# Minibinder mutants against a bacterial 5'-deoxynucleotidase

The target, a bacterial 5'-deoxynucleotidase: MKVSEIVDFLSYAGRLKGLKRTGWVLRGVPEPETVAEHTYRTALISYLLATLIGNVDREKVLRIALVHDLAEGLIGDLPLEAKRYAKIDEISAFNDIPGLPEEFLNDFKEFQERSTEEAMIVRAADKIDLLLQVLDYEKSLGTRLDEFWENMDNRVDFDFHPIIKEIVEEIERRRDA

The starting binder: SWLRRRAKYIRKYAREAKRQYQYDKRNANPKSKLDRRLLKVAKIQYKAAKLFYREALAEYREALRAQ

All structures and binding outcomes here come from computational prediction, and none was measured experimentally.

## Contacts along both binder helices

The first mutant is Leu38Ala + Gln45Glu. In the binder's second helix, Leu38 rests against target Arg15 and Leu74, while Gln45 grazes target Leu19, Gly76 and Asp77. The predicted interaction is greatly weakened, with no reliable pose. Alanine gives up nonpolar surface and glutamate puts a negative charge near Asp77, so either could be responsible.

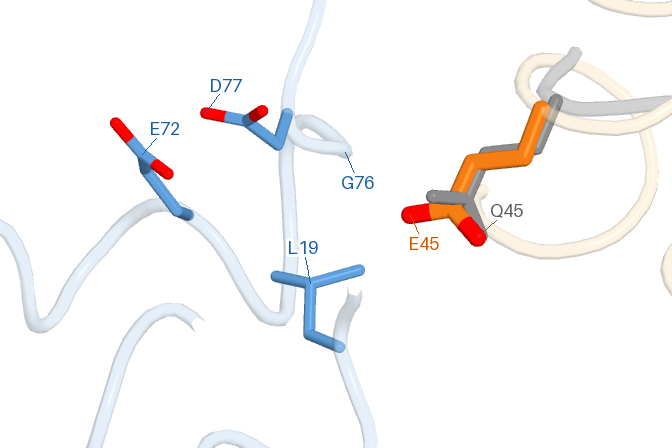
Gln45Glu laid onto the parent's pose near target Leu19, Gly76 and Asp77, with the old side chain gray, the new one orange and target residues blue. Dashes in these pictures mark polar contacts in a single prediction; some don't hold up in repeat predictions, and the text doesn't count them.

Arg6Ile + Gln45Val pairs another change at that light contact with one in the first helix, where Arg6 hydrogen-bonds to the backbone of target Leu26 and lies against Gly28. It is predicted to impair binding severely, and the model cannot place the binder confidently. Isoleucine's side chain cannot donate that bond, and both new residues are beta-branched, which helices tend to disfavor.

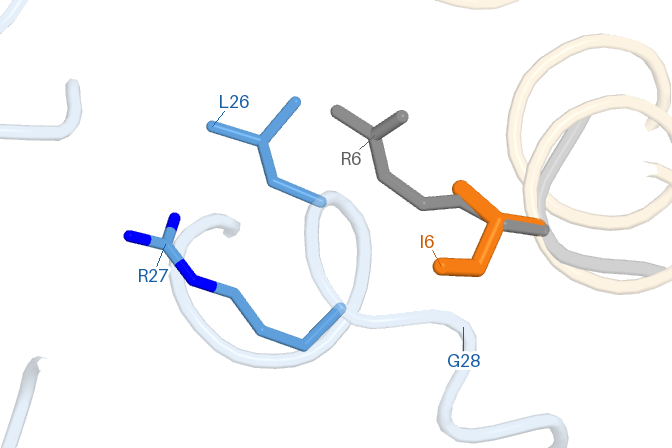
Arg6Ile laid onto the parent's pose beside target Leu26, Arg27 and Gly28.

Next is Ile10Trp + Tyr13Ser. Ile10 touches target Val25 and Leu26, and Tyr13 covers target Thr22 and Val25. Predicted binding worsens sharply, leaving no dependable pose. Tryptophan may crowd this patch while serine leaves it uncovered.

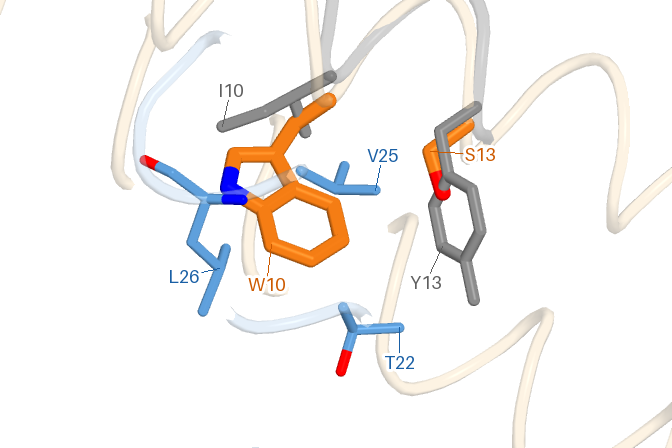
Ile10Trp + Tyr13Ser laid onto the parent's pose at target Thr22, Val25 and Leu26.

Ile10Phe + Gln45Trp puts rings at Ile10's contact with target Val25 and Leu26, and at Gln45's with target Gly76 and Asp77. The binder is expected to bind far less tightly, and its placement is uncertain. One or both sites may lack room for a rigid ring.

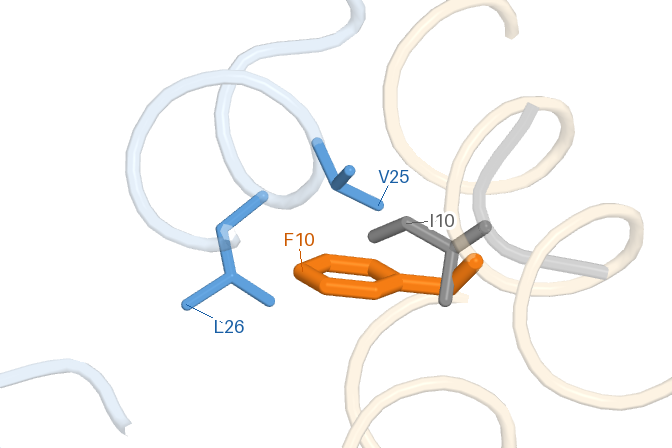
Ile10Phe laid onto the parent's pose next to target Val25 and Leu26.

In Arg6Gln + Arg37Asn, the arginines replaced are the one bonded to the target's Leu26 backbone and the one that salt-bridges target Asp96 while lying along Leu74 and Ala93. The modelled interaction is much weaker, without a trustworthy pose. Shorter, neutral amides probably lack the reach and charge for these jobs.

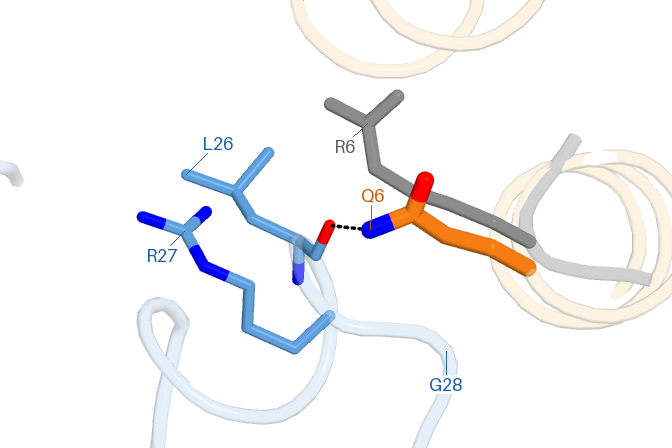
Arg6Gln with target Leu26, Arg27 and Gly28.

## The second helix at target Leu74

Val41Leu + Phe52His changes Val41, which sits on target Leu74 and Ile75, and Phe52, which meets target Leu26, Pro79 and Ala82. It is predicted to impair binding, and no convincing pose emerges. Leucine may be too long so close to the target's backbone, or histidine too polar for its greasy surroundings.

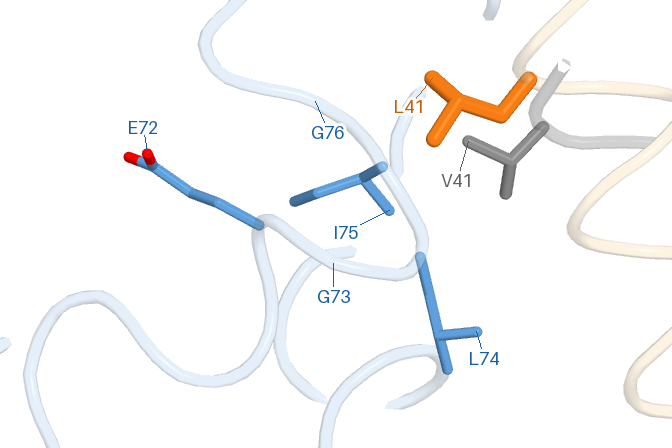
Val41Leu beside the target stretch from Glu72 to Gly76.

Val41Thr + Ala48Leu revisits the valine on target Leu74 and Ile75, along with an alanine that has no steady contact. Predicted binding improves, so this mutant replaces the starting design as the parent. Thr41 keeps valine's shape and packing while adding a hydrogen bond to the Leu74 backbone. Leu48 brushes target Leu78 and Ala82, and binder Asp24 gains a salt bridge with target Arg15. The hydroxyl is an attractive explanation, though it is never tested alone.

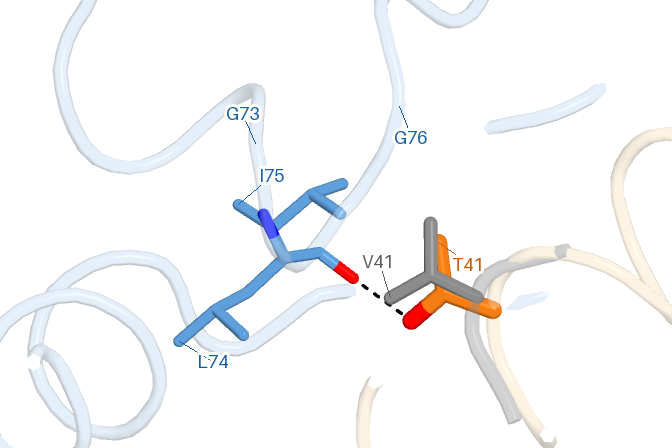
Val41Thr with target Gly73, Leu74, Ile75 and Gly76.

Arg37His + Phe52Val alters the salt bridge to target Asp96 and the ring on target Leu26 and Pro79. The binder is expected to bind less tightly, so the parent stays. His37 touches Leu74 and hydrogen-bonds to Asp96, but the salt bridge is gone, and Val52 reaches only Leu26. Lost charge pairing and lost coverage could both contribute.

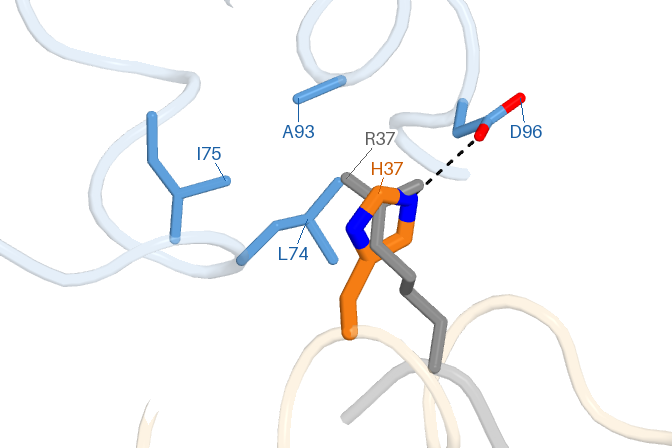
Arg37His among target Leu74, Ile75, Ala93 and Asp96.

## The first helix along target Lys20 to Pro30

In Tyr13Leu + Gln20Glu, the old tyrosine lies on target Lys20 and Val25, and the glutamine skims target Arg15. The computed interaction is drastically weakened, with no reliable pose. Glutamate ought to suit a nearby arginine, so suspicion falls on losing the ring, as with Tyr13Ser.

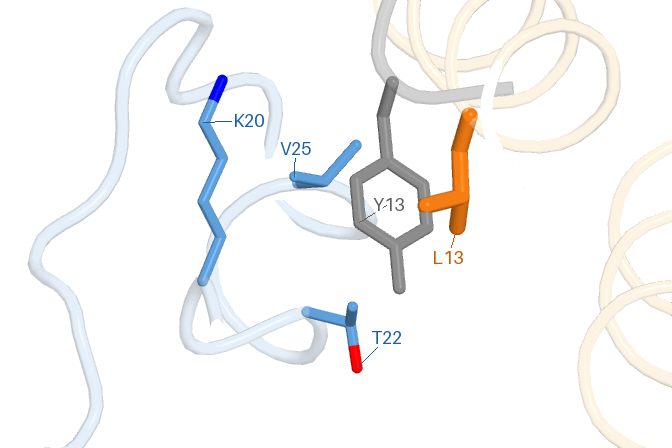
Tyr13Leu near target Lys20, Thr22 and Val25.

Now take Trp2Tyr + Tyr9Asn. Trp2 hydrogen-bonds to the backbone of target Arg27 and contacts Arg27 and Thr143, while Tyr9 lies over target Gly28 and Pro30. The pair is predicted to improve binding and becomes the parent. Tyr2 keeps the bond and touches target Leu141 and Thr143. Asn9 retains the packing and adds a hydrogen bond to the Gly28 backbone, suggesting that a short amide suits this exposed loop.

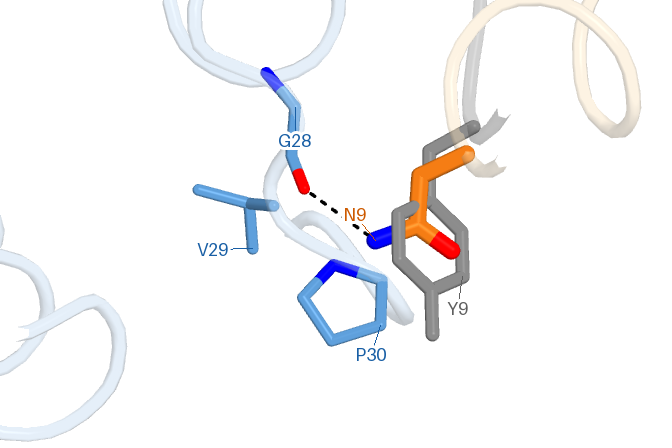
Tyr9Asn against target Gly28, Val29 and Pro30.

Ile10Leu + Ile44Ala replaces one isoleucine resting on target Leu26 and another with no lasting contact. Predicted binding worsens, and the mutant is dropped. Leu10 touches target Val25 instead, Ala44 remains out of contact, and binder Phe52 loses target Pro79. Side-chain shape may matter at position 10, since even an isomer changes the fit.

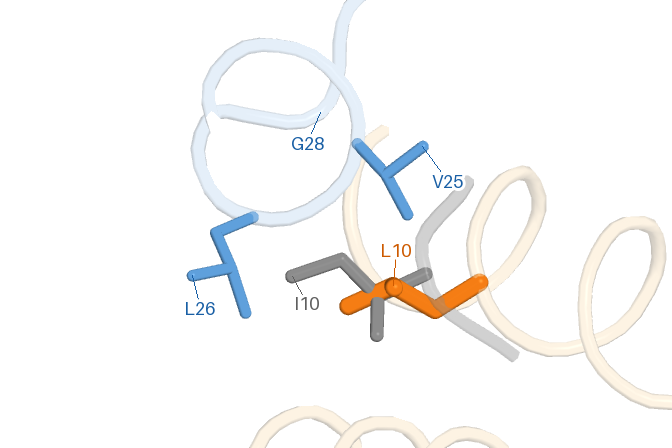
Ile10Leu with target Val25, Leu26 and Gly28.

Arg6Ile returns in Arg6Ile + Leu34Val. Here Arg6 bonds to the target's Leu26 backbone and lies along Arg27 and Gly28, and Leu34 touches target Pro98. The binder is expected to bind less tightly than the parent, which is retained. Val34 still meets Pro98, but Ile6 only grazes the target. Binder Tyr2 loses its bond to Arg27, and binder Asn9 trades Gly28 for the backbones of target Val25 and Val29. Arg6 may therefore help hold this whole end in position.

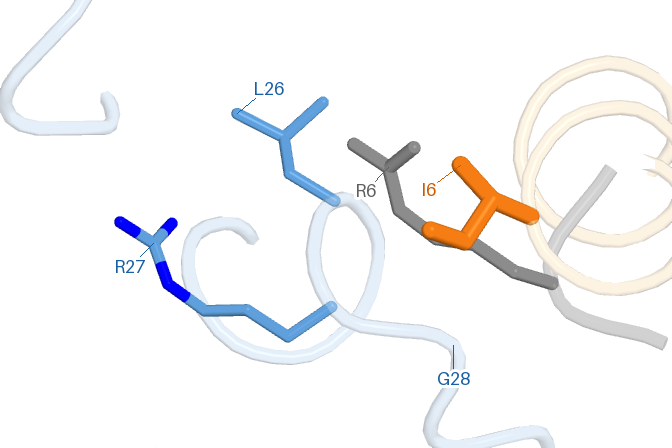
Arg6Ile alongside target Leu26, Arg27 and Gly28.

## Around target Leu78, Asp96 and Val25

In Ile44Met + Gln45Met, the isoleucine has no steady partner, and the glutamine lightly touches target Leu19, Thr22, Gly76 and Asp77. The predicted interaction is strengthened, making this the new parent. Met44 reaches target Leu78, and Met45 brushes Thr22 and Gly76 through Leu78, although binder Lys33 loses a salt bridge to target Asp96. Flexible, uncharged methionine may settle where glutamate, valine and tryptophan at position 45 could not.

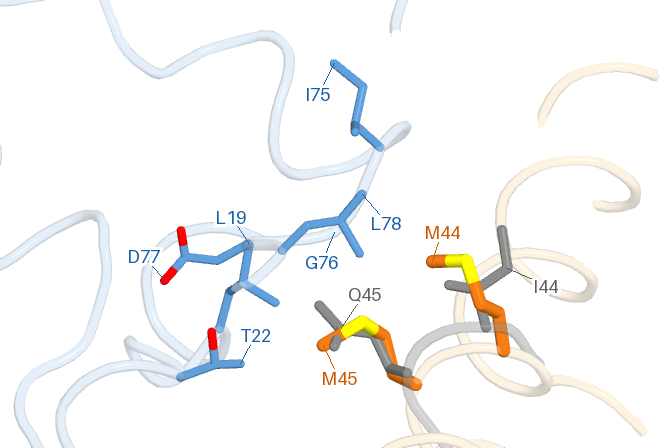
Ile44Met + Gln45Met near target Thr22, Gly76, Asp77 and Leu78.

Glu16Ile + Leu34Ala changes a faint contact with target Lys20 and a firmer one with target Pro98. It is predicted to impair binding and is not kept. Ile16 has no stable contact, Ala34 only skims Pro98 and its surroundings, and binder Asn9 again loses its bond to target Gly28. Position 34 may need leucine's length, or Lys20 may prefer an acidic neighbor.

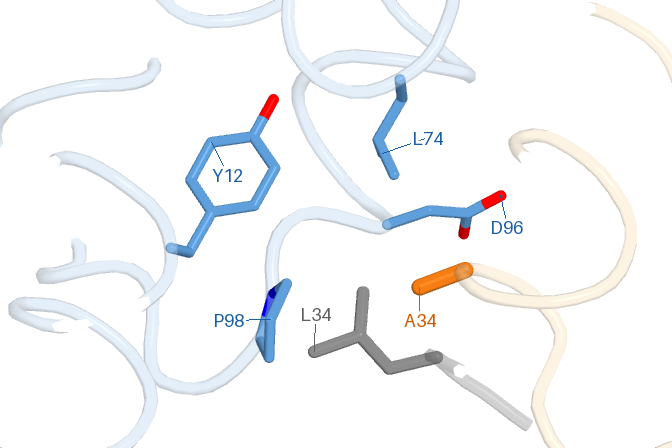
Leu34Ala with target Tyr12, Leu74, Asp96 and Pro98.

Tyr13Asn + Arg37Pro replaces the ring on target Lys20 and Val25, and the arginine on target Leu74 and Asp96. Predicted binding worsens greatly, so the parent stands. The binder shifts: Asn13 bonds to the backbones of target Val25 and Val29, but Pro37 hardly reaches Leu74, and binder Tyr2, Arg5 and Arg6 lose their bonds to the target's backbone. Proline likely distorts the helix as well as removing the salt bridge. New hydrogen bonds need not mean a better design.

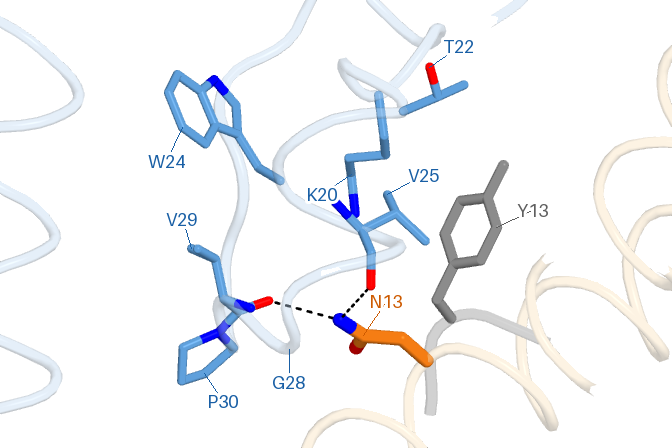
Tyr13Asn among target Lys20, Thr22, Val25 and Val29.

Leu38Tyr + Phe52Trp enlarges the residue on target Tyr12 and Arg15 and the one on target Thr22, Leu26 and Pro79. The binder is expected to bind more tightly, and both replacements carry forward. Each keeps its contacts, with Tyr38 adding target Leu74 and Trp52 adding target Val25. Binder Glu16 forms a salt bridge with target Lys20, while binder Asp24 loses its own with Arg15. Broader coverage is the likely benefit, consistent with the poorer mutants carrying smaller residues at these positions.

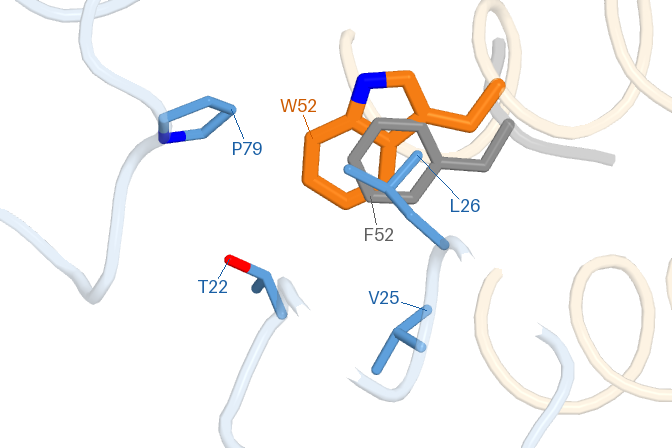
Phe52Trp against target Thr22, Val25, Leu26 and Pro79.

## The binder's N-terminal end

In Arg4Glu + Arg5Gln, Arg4 has no steady contact and Arg5 just brushes target Leu141. The modelled interaction is essentially preserved, and the parent is unchanged. Neither new residue engages the target, so positive charge seems dispensable here.

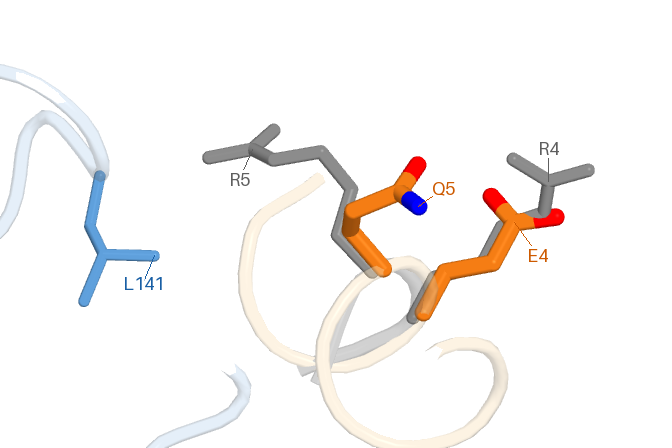
Arg4Glu + Arg5Gln near target Leu141.

Asn9Gln + Lys18Arg changes the amide that bonds to target Gly28 and rests on Pro30, plus a lysine away from the interface. It is predicted to make little difference to binding and is not adopted. Gln9 keeps the packing without the hydrogen bond, Arg18 makes no lasting contact, and binder Trp52 loses target Val25. The Gly28 bond thus looks optional, and may not explain the earlier gain with Trp2Tyr + Tyr9Asn.

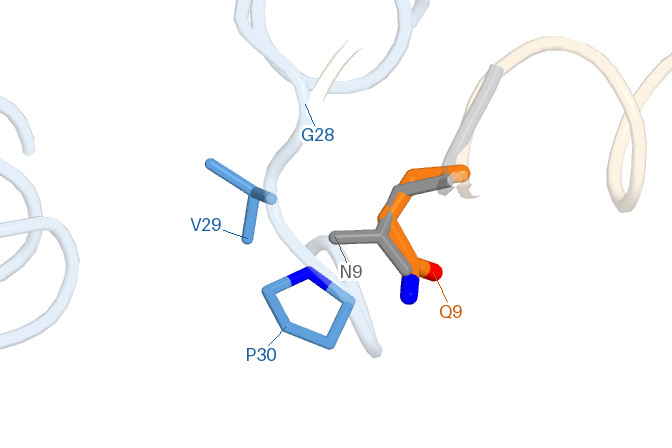
Asn9Gln beside target Gly28, Val29 and Pro30.

## What the target wants

The best design combines Trp2Tyr + Tyr9Asn + Leu38Tyr + Val41Thr + Ile44Met + Gln45Met + Ala48Leu + Phe52Trp. It is predicted to bind far better than the start, with a confidently modelled interface.

Its sequence: SYLRRRAKNIRKYAREAKRQYQYDKRNANPKSKLDRRYLKTAKMMYKLAKLWYREALAEYREALRAQ

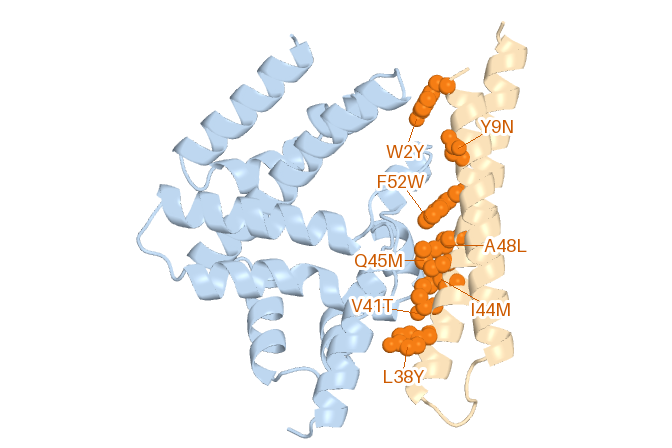
The final complex, with the target pale blue, the binder pale orange and side chains that differ from the start as orange spheres.

Because replacements always came in pairs, single-position preferences are inferences. On the binder's first helix, the predictions favor Tyr2 and Arg6 bonding to the backbone of target Arg27 and Leu26, an amide at 9 over target Gly28 and Pro30, isoleucine at 10 on target Leu26, and tyrosine at 13 over target Lys20 and Val25. Glu16 pairs with that lysine, while positions 4, 5 and 18 appear tolerant.

On the second helix, they favor Leu34 on target Pro98, Arg37 paired with target Asp96, and a compact threonine at 41 bonding to the target's Leu74 backbone. Flexible methionines at 44 and 45 suit target Leu78, with leucine nearby at 48. Large aromatics fit at 38, against target Tyr12 and Arg15, and at 52, across target Thr22, Val25, Leu26 and Pro79.

The predictions argue against replacing Arg6, Tyr13 or Arg37, shrinking 34, 38 or 52, adding bulk at 10 or 41, putting an acidic, beta-branched or aromatic residue at 45, and introducing proline within a helix.